Target, a DUF86 domain-containing protein from Promicromonosporaceae: MTPRTGRLLRDLVDHADAASRLVSRGRTAYDADEMLRYAGEDLLIRLGEAVARIDRDDSSFVDQHPDLGLRRLKDARNLVAHGYDVVDPAIVWTILERHLPMVADRVRRLLDGPARPGGA

Starting nanobody (VHH), numbered sequentially along its chain: EVQLVESGGGLVQAGGSLRLSCAASGFTDSDYQMGWYRQAPGKQRVVVASIGVFDITKYANSVKGRFTISRDNAKNTVYLQMNSLKPEDTAVYYCARVSRYRDRTYRSWGQGTQVTVSS

Structure prediction before any mutation:
Amino acid sequence: MTPRTGRLLRDLVDHADAASRLVSRGRTAYDADEMLRYAGEDLLIRLGEAVARIDRDDSSFVDQHPDLGLRRLKDARNLVAHGYDVVDPAIVWTILERHLPMVADRVRRLLDGPARPGGA
Amino acid sequence: EVQLVESGGGLVQAGGSLRLSCAASGFTDSDYQMGWYRQAPGKQRVVVASIGVFDITKYANSVKGRFTISRDNAKNTVYLQMNSLKPEDTAVYYCARVSRYRDRTYRSWGQGTQVTVSS
């Protein structure tokens, strides 16, 4: 893993932390406030762009780590950025609330664990 | 170019099961969504089930609990497991790939496979 890939993965985790704060507002608040829904969509775009940059700069990395779920985040960006007539807010919420924390946790473990013997 | 080939249709008695397959070729798996549609005689083609990013699924109300869509990315194949089949499930079933760019939706269709459910 290159230092640049490491920084891009850190950026991804920072966006995931922001998404966690959004999700902590609760589904009722999310459904009632279009600005929260726009923020959720923007976070998906930022998450996917981080993966797209990794794919450009370190083209084998995403394929070498398929269990992280990075390609799925890139695909989720395309749902919002390219498609849209109607973005289903329930799908965006499901990604941010259920799937993104699993991706972020796997990325944190990669950044902190496997590259260093005896690390935390 | 996208090629979609459905298989697994046939005649089955009510209460029975069928598993449809849709083999896809000619595209990468980035940014695609897949779906199953059906068209009964004299009716319009309607969505039955879809699977998209993170394998998130959606179902028509008439098939919830009976039908399951799934995907095997290694084989580029999408499945529809149909259980507890009813005569009203009789239709031609089509696999579709749905792509979206900005304000446009693009669909690629397979040839369809007949499902007939007899009493």

All structures here are predicted, and the binding outcomes are computed from them rather than measured.

Should the combination of S30Y, F54D and K58L be avoided?

Result: Yes, predicted binding drops. The binder gains a bulky ring in CDR1, while its CDR2 trades an aromatic ring for an acid and a lysine for a leucine. Neither this variant nor the start can be placed reliably on the target, so contacts cannot explain the drop. The start remains the reference, the design each variant is compared with.

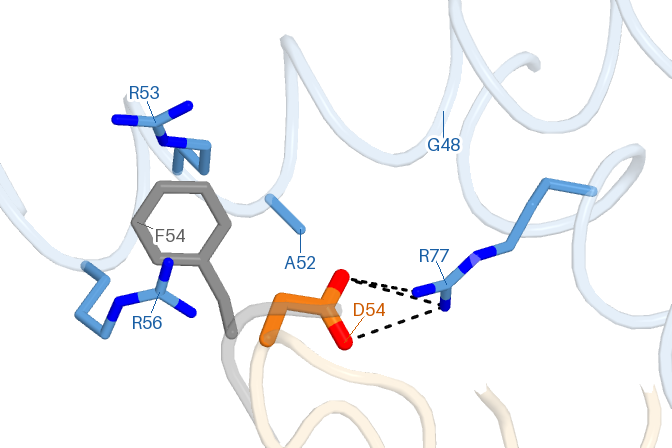
F54D near target Arg53, Arg56 and Arg77, with the earlier binder laid onto the variant's pose, the old side chain gray, the new one orange and target residues blue. The close-ups each come from a single predicted structure, whose polar contacts are dashed; only those that persist from model to model count as bonds in the text.

Does the T105Y variant enhance predicted binding to the target?

Result: No, modelled binding is about the same. The variant does take up a defined position, in which Tyr105 of CDR3 hydrogen bonds to the backbone of target Asn78 and rests against His82. These contacts bring no clear advantage, and the binder keeps Thr105.

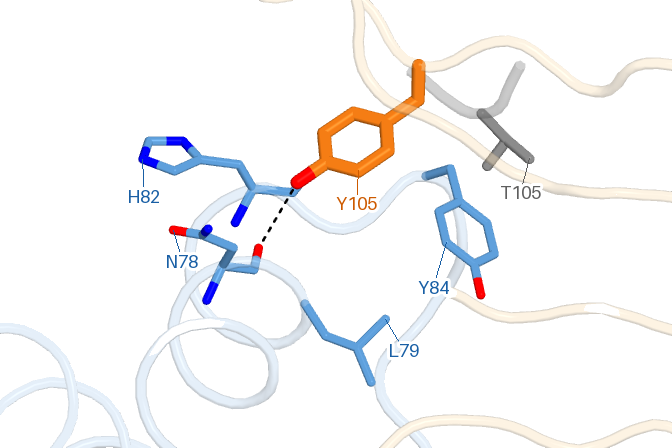
T105Y near target Asn78, Leu79, His82 and Tyr84, with the earlier binder superimposed.

Is R100Q predicted to be a gain-of-affinity replacement?

Result: Yes, predicted affinity improves. Where the reference has no dependable placement, this variant docks with Gln100 of CDR3 hydrogen bonded to target Asn78. A neutral amide can both donate and accept hydrogen bonds, and may suit this spot better than a long, positive arginine. R100Q is carried forward into the reference.

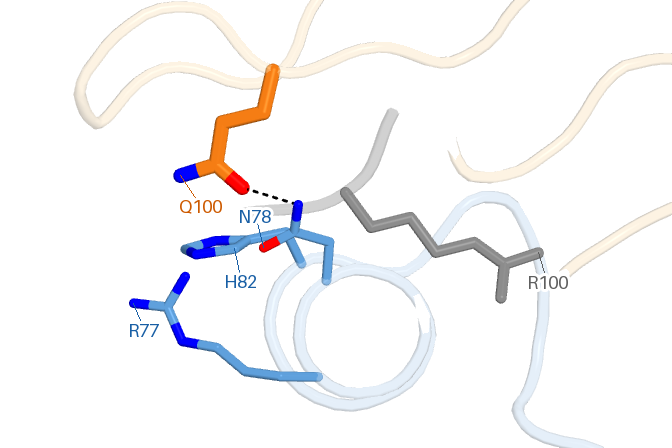
R100Q near target Arg77, Asn78 and His82, with the earlier binder superimposed.

Should F54S be avoided?

Result: Yes, predicted binding drops sharply. In the reference, Phe54 of CDR2 nestles among the target's helical residues Arg72, Leu73, Ile95, His99 and Val103. A small, polar serine probably cannot fill this largely nonpolar pocket, and the variant no longer docks convincingly.

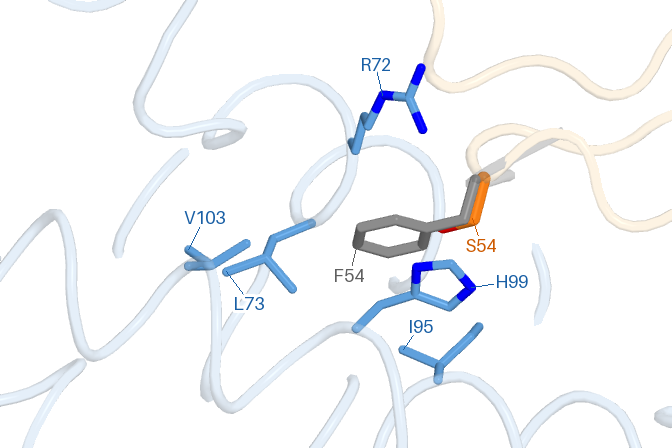
F54S laid onto the reference pose, beside target Arg72, Leu73, Ile95, His99 and Val103.

Does the Y32M variant enhance predicted binding?

Result: Yes, it enhances binding in the model. Tyr32 of CDR1 lies against target Asp75, Asn78 and Leu79. Methionine keeps Asn78 and Leu79 but exchanges Asp75 for His82, and its flexible, nonpolar chain may follow this helix more comfortably. Y32M joins R100Q in the reference.

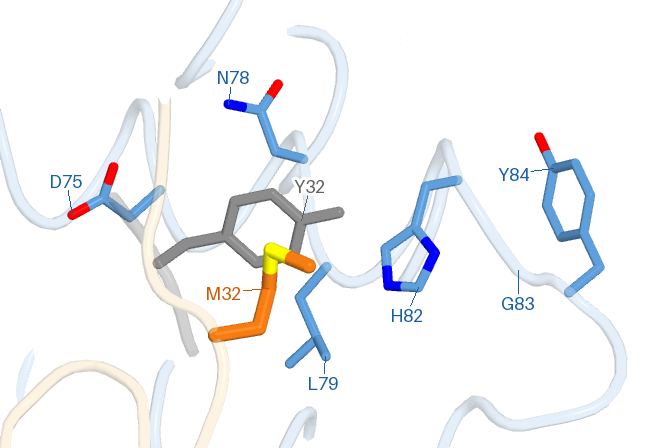
Y32M beside target Asp75, Asn78, Leu79 and His82.

Is F54W expected to bring a gain in affinity?

Result: No, it reduces predicted affinity. Tryptophan keeps the phenylalanine's packing partners and adds target Ala76, but the backbone hydrogen bond to target Arg72 disappears and the binder shifts. Arg72 switches its salt bridge from binder Asp55 to Asp31 and also meets binder Val53. Meanwhile, binder Ser30 loses its hydrogen bond to target Asp75, and binder Met32 leaves target Leu79. In this setting, the larger ring seems to fit only at its neighbours' expense.

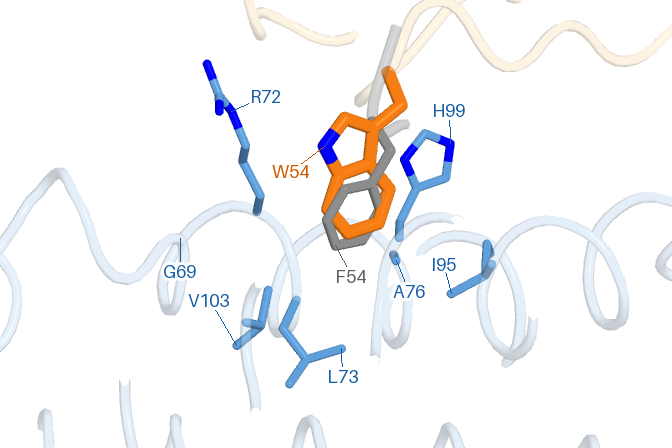
F54W among target Arg72, Leu73, Ala76, Ile95 and His99.

Should V98R be avoided?

Result: Yes, computed binding falls. Val98 of CDR3 has no lasting contact with the target in the reference, whereas arginine forms a salt bridge with Asp85 in a target loop. The new ion pair may not repay the cost of confining a long, charged side chain and stripping away its water.

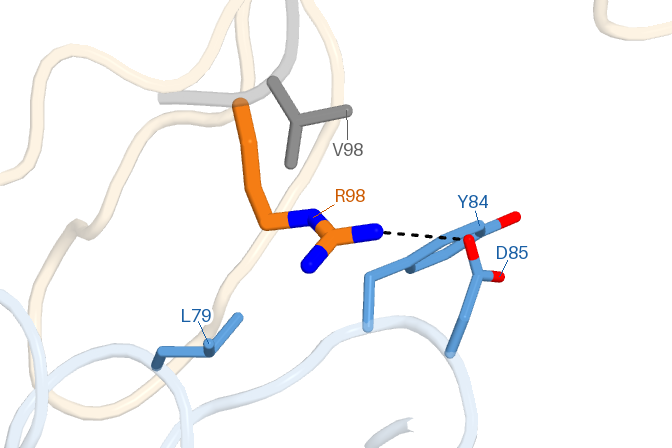
V98R near target Leu79, Tyr84 and Asp85.

Does the variant with V53L, I56Y and T105K enhance predicted binding?

Result: No, it greatly reduces modelled binding. In the reference, binder Val53 sits against target Asp75 and Ala76, binder Ile56 covers target Ile91, Thr94, Ile95 and His99, and binder Thr105 hydrogen bonds to target His82. With larger side chains at all three positions, no reliable complex emerges. Crowding is plausible, but no single replacement can be blamed.

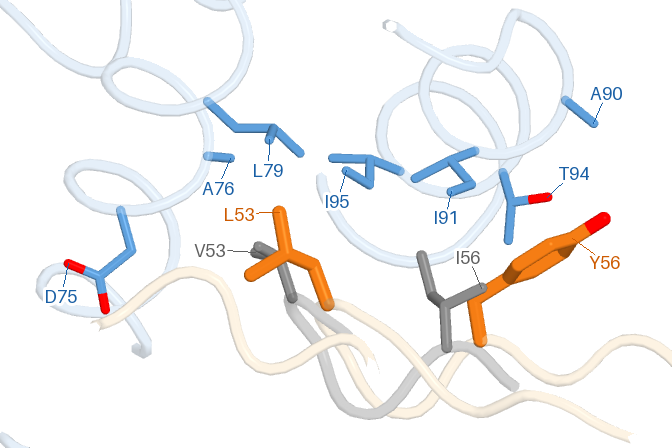
V53L and I56Y near target Asp75, Ala76, Ile91, Thr94 and Ile95.

Is D31P a gain-of-affinity replacement in the model?

Result: No, predicted affinity declines. Asp31 of CDR1 only grazes target Asp75, and proline makes no consistent contact. So small a difference explains little, though proline's restricted backbone might disturb the loop carrying binder Ser30 and Met32.

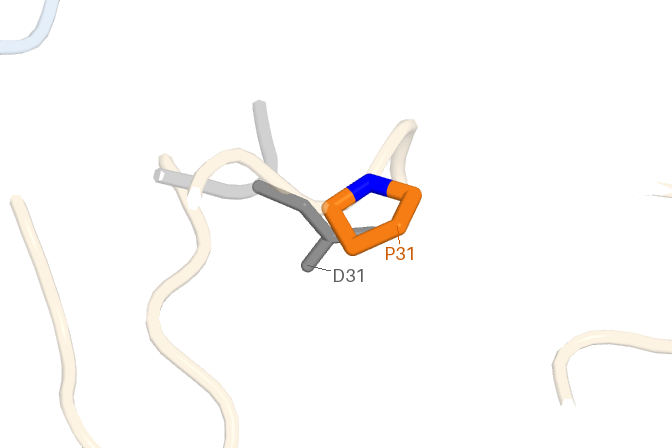
D31P, with no target residue near enough to be drawn.

Should M32H, V53N and K58Y together be avoided?

Result: Yes, predicted binding drops steeply. Binder Met32 and Val53, which lean on the target helix running through Asp75 and His82, both become more polar. Tyrosine also removes the charge with which binder Lys58, lying against target Ile91, pairs with target Asp88. The variant finds no trustworthy position, and any of these changes could contribute.

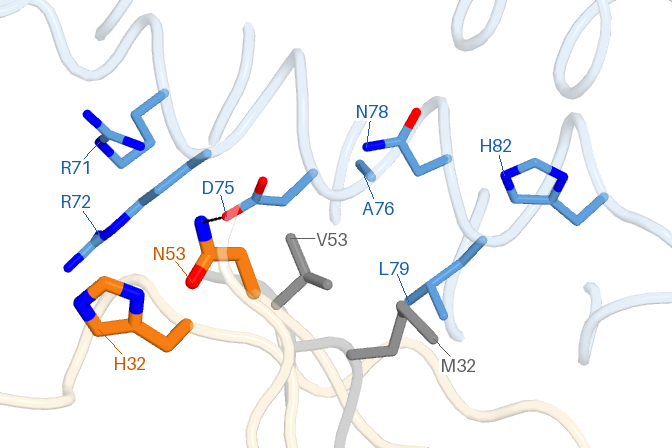
V53N and M32H near target Asp75, Ala76, Asn78, Leu79 and His82.

Does combining S30Y, F54E and I56V enhance predicted binding?

Result: No, binding is expected to be far weaker. The binder gives up Ser30, which hydrogen bonds to target Asp75 and Asn78, swaps the pocket-filling Phe54 for an acid, and shortens Ile56. Its placement becomes uncertain. Burying a charge beside target Leu73 and Ile95 is probably costly, although this variant does not isolate that effect.

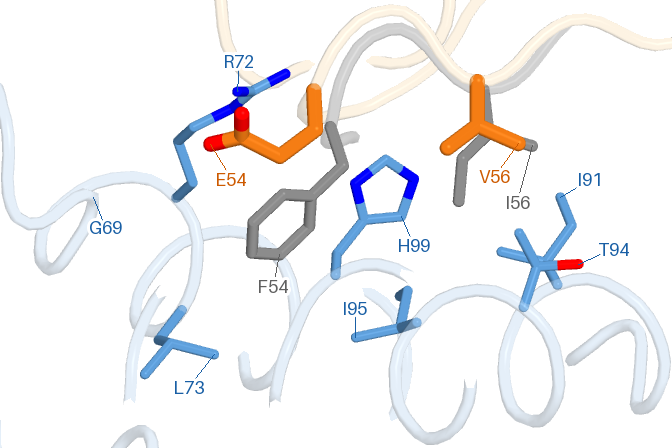
F54E and I56V laid onto the reference pose, near target Arg72, Leu73, Ile91 and Ile95.

Do M32Y, F54H and I56D give a predicted gain in affinity?

Result: No, they greatly reduce computed affinity. Binder position 32 returns to tyrosine, while Phe54 and Ile56, which both contact target Ile95 and His99, become polar or charged. No convincing binding arrangement remains. Loss of nonpolar surface on CDR2 is a reasonable explanation, though the three effects cannot be separated.

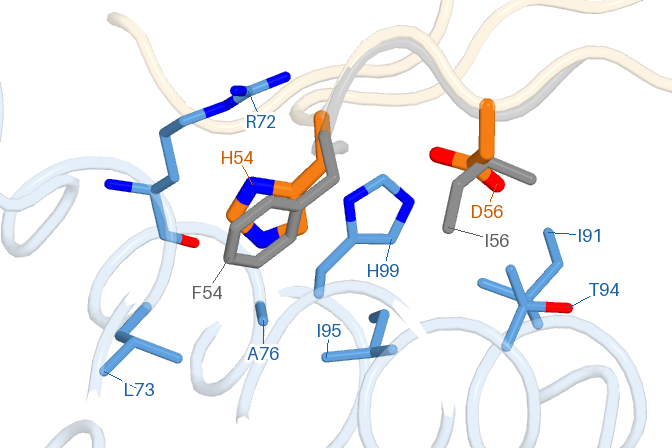
F54H and I56D laid onto the reference pose, near target Leu73, Ile91, Ile95 and His99.

Should the set D31Y, I56R and T105S be avoided?

Result: Yes, modelled binding drops. The binder docks differently: its Arg56 forms salt bridges with target Glu41 and Asp42 and touches Ile45, instead of covering the patch around Ile91 and Ile95. Binder Tyr31 merely brushes target Arg46, and binder Ser105 lacks the threonine's hydrogen bond to target His82. The new contacts apparently do not make up for those abandoned.

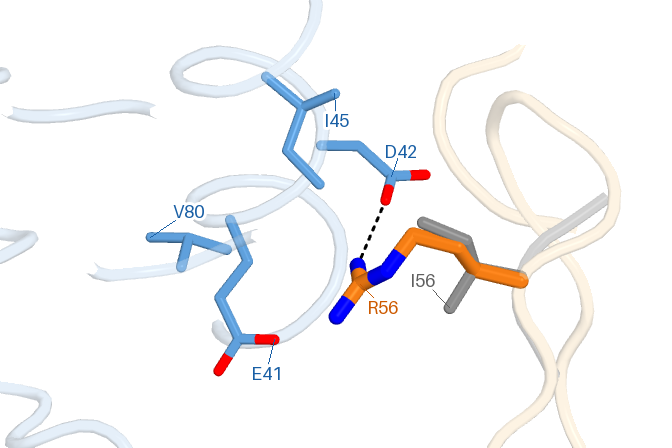
I56R near target Glu41, Asp42 and Ile45, with the earlier binder superimposed.

Does T105Y enhance predicted binding now that the reference carries Met32 and Gln100?

Result: No, here it reduces predicted binding. Binder Thr105 hydrogen bonds to target His82, whereas tyrosine bonds to the backbone of target Asn78 and lies against both residues. Binder Met32 also picks up target Asp75. The contacts give no obvious reason for the decline, but a replacement that is neutral in one background can evidently be unfavorable in another.

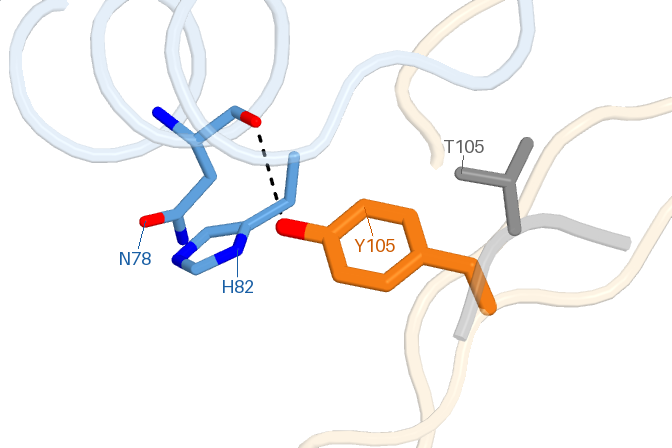
T105Y beside target Asn78 and His82.

Are M32Y, G52Y and F54W predicted to be a gain-of-affinity combination?

Result: Yes, predicted affinity improves greatly. Gly52 of CDR2 has no stable contact, whereas Tyr52 reaches the nonpolar target residues Leu79 and Ile91. Binder Trp54 occupies the phenylalanine's pocket and extends to target Val103, and binder Val53 gains target Ile95. The restored Tyr32 lies along target Asp75, Asn78 and Leu79 and hydrogen bonds to the backbone of His82. Target Arg72 loses both its hydrogen bond with the binder's backbone at position 54 and its salt bridge with binder Asp55.

Tyr32 and Trp54 each fare worse than Met32 and Phe54 in the earlier single comparisons. This suggests that Tyr52, or the way the three rings fit together, makes the difference, though no replacement can be credited alone. All three enter the reference.

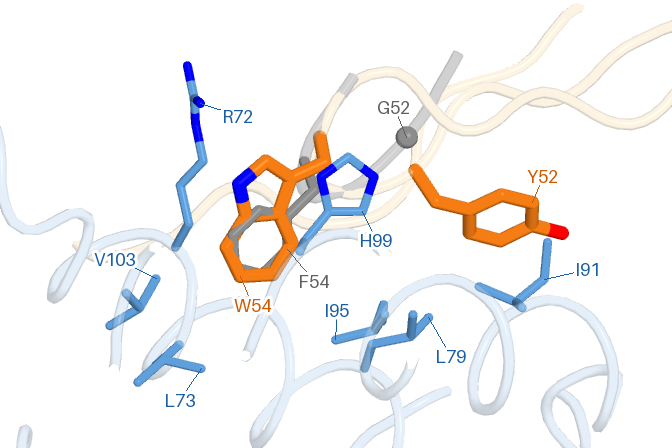
F54W and G52Y among target Arg72, Leu73, Leu79, Ile91, Ile95 and Val103.

Should S30T be avoided?

Result: Yes, computed binding weakens. Binder Ser30 hydrogen bonds to target Asp75 and Asn78, while threonine only rests against Asp75. The bond from binder Tyr32 to the backbone of target His82 is also lost. Threonine retains a hydroxyl, but its extra methyl group may turn it away and nudge CDR1.

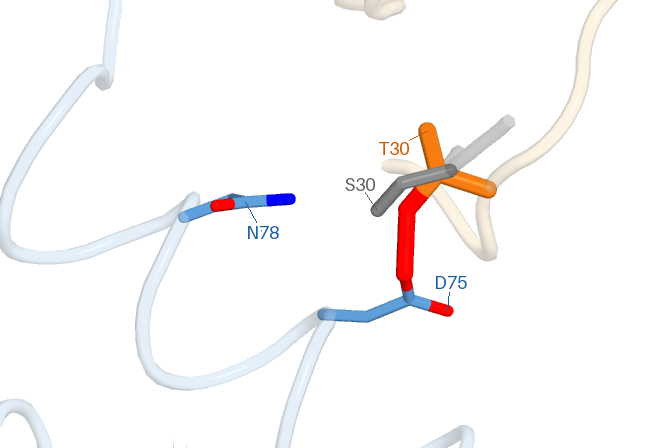
S30T beside target Asp75 and Asn78.

Does the W54F variant enhance predicted binding?

Result: No, it reduces binding in the model. Either ring contacts target Arg72, Leu73, Ile95, His99 and Val103, so the partners alone do not explain the difference. Tryptophan may fill the pocket more completely once binder Tyr32 and Tyr52 are present, since the preference runs the other way with Met32 and Gly52. Trp54 stays.

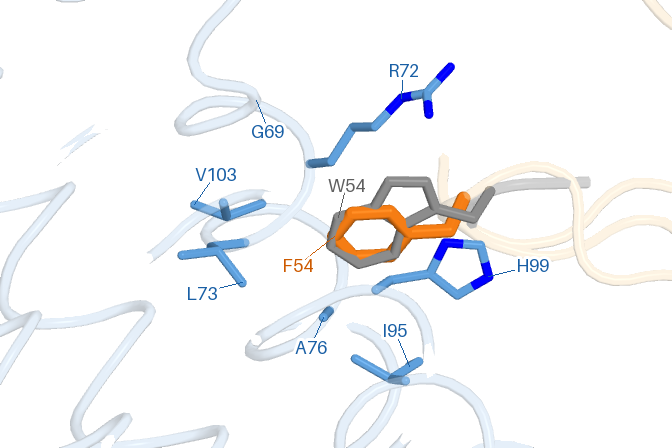
W54F among target Arg72, Leu73, Ile95, His99 and Val103.

Do S30R, V53K and Y106M bring a predicted gain in affinity?

Result: No, expected affinity falls a long way. Long, positive side chains replace the binder's hydrogen-bonding Ser30 and its Val53, which is tucked against target Asp75, Ala76 and Ile95. Methionine replaces Tyr106 of CDR3, which only skims target Tyr84. The variant cannot be positioned with any certainty. Poor fit may outweigh any attraction to target Asp75, but the individual effects are unresolved.

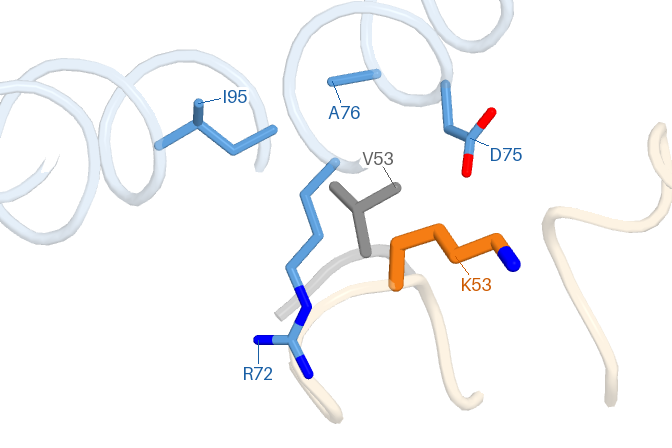
V53K near target Arg72, Asp75, Ala76 and Ile95.

The best design overall differs from the start by G52Y, F54W and R100Q. Its interface is modelled with confidence, and it is predicted to bind far better than the start.

Its sequence is: EVQLVESGGGLVQAGGSLRLSCAASGFTDSDYQMGWYRQAPGKQRVVVASIYVWDITKYANSVKGRFTISRDNAKNTVYLQMNSLKPEDTAVYYCARVSQYRDRTYRSWGQGTQVTVSS

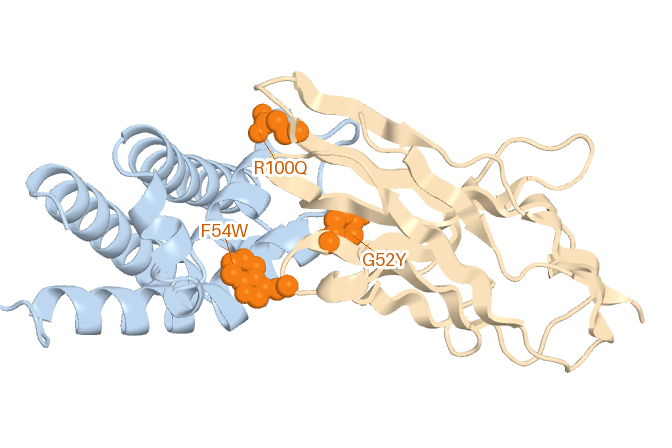
The whole final complex, with the target pale blue, the binder pale orange and the side chains that differ from the start as orange spheres.

What do the predictions favor in a binder to this target?

They favor a nonpolar, aromatic CDR2 set against the target's helices. Binder position 54 calls for a large ring in the pocket formed by target Arg72, Leu73, Ile95, His99 and Val103, preferably tryptophan when binder Tyr32 and Tyr52 accompany it. Tyr52 covers target Leu79 and Ile91, while the binder's branched Val53 and Ile56 meet target Ile95.

Around this core, they favor well-placed polar groups. The binder's small Ser30 bonds to target Asp75 and Asn78, its neutral Gln100 to Asn78, and its Tyr32 to the His82 backbone. Binder Lys58 and Arg107 pair with target Asp88 and Asp85 respectively, and binder Val98, Thr105 and Arg107 gather around target Tyr84.

The predictions disfavor serine at binder position 54, threonine at 30, proline at 31 and arginine at 98, and tyrosine at 105 is neutral at best. They also disfavor combinations that put polar or charged side chains at 53, 54 or 56, even when new salt bridges form.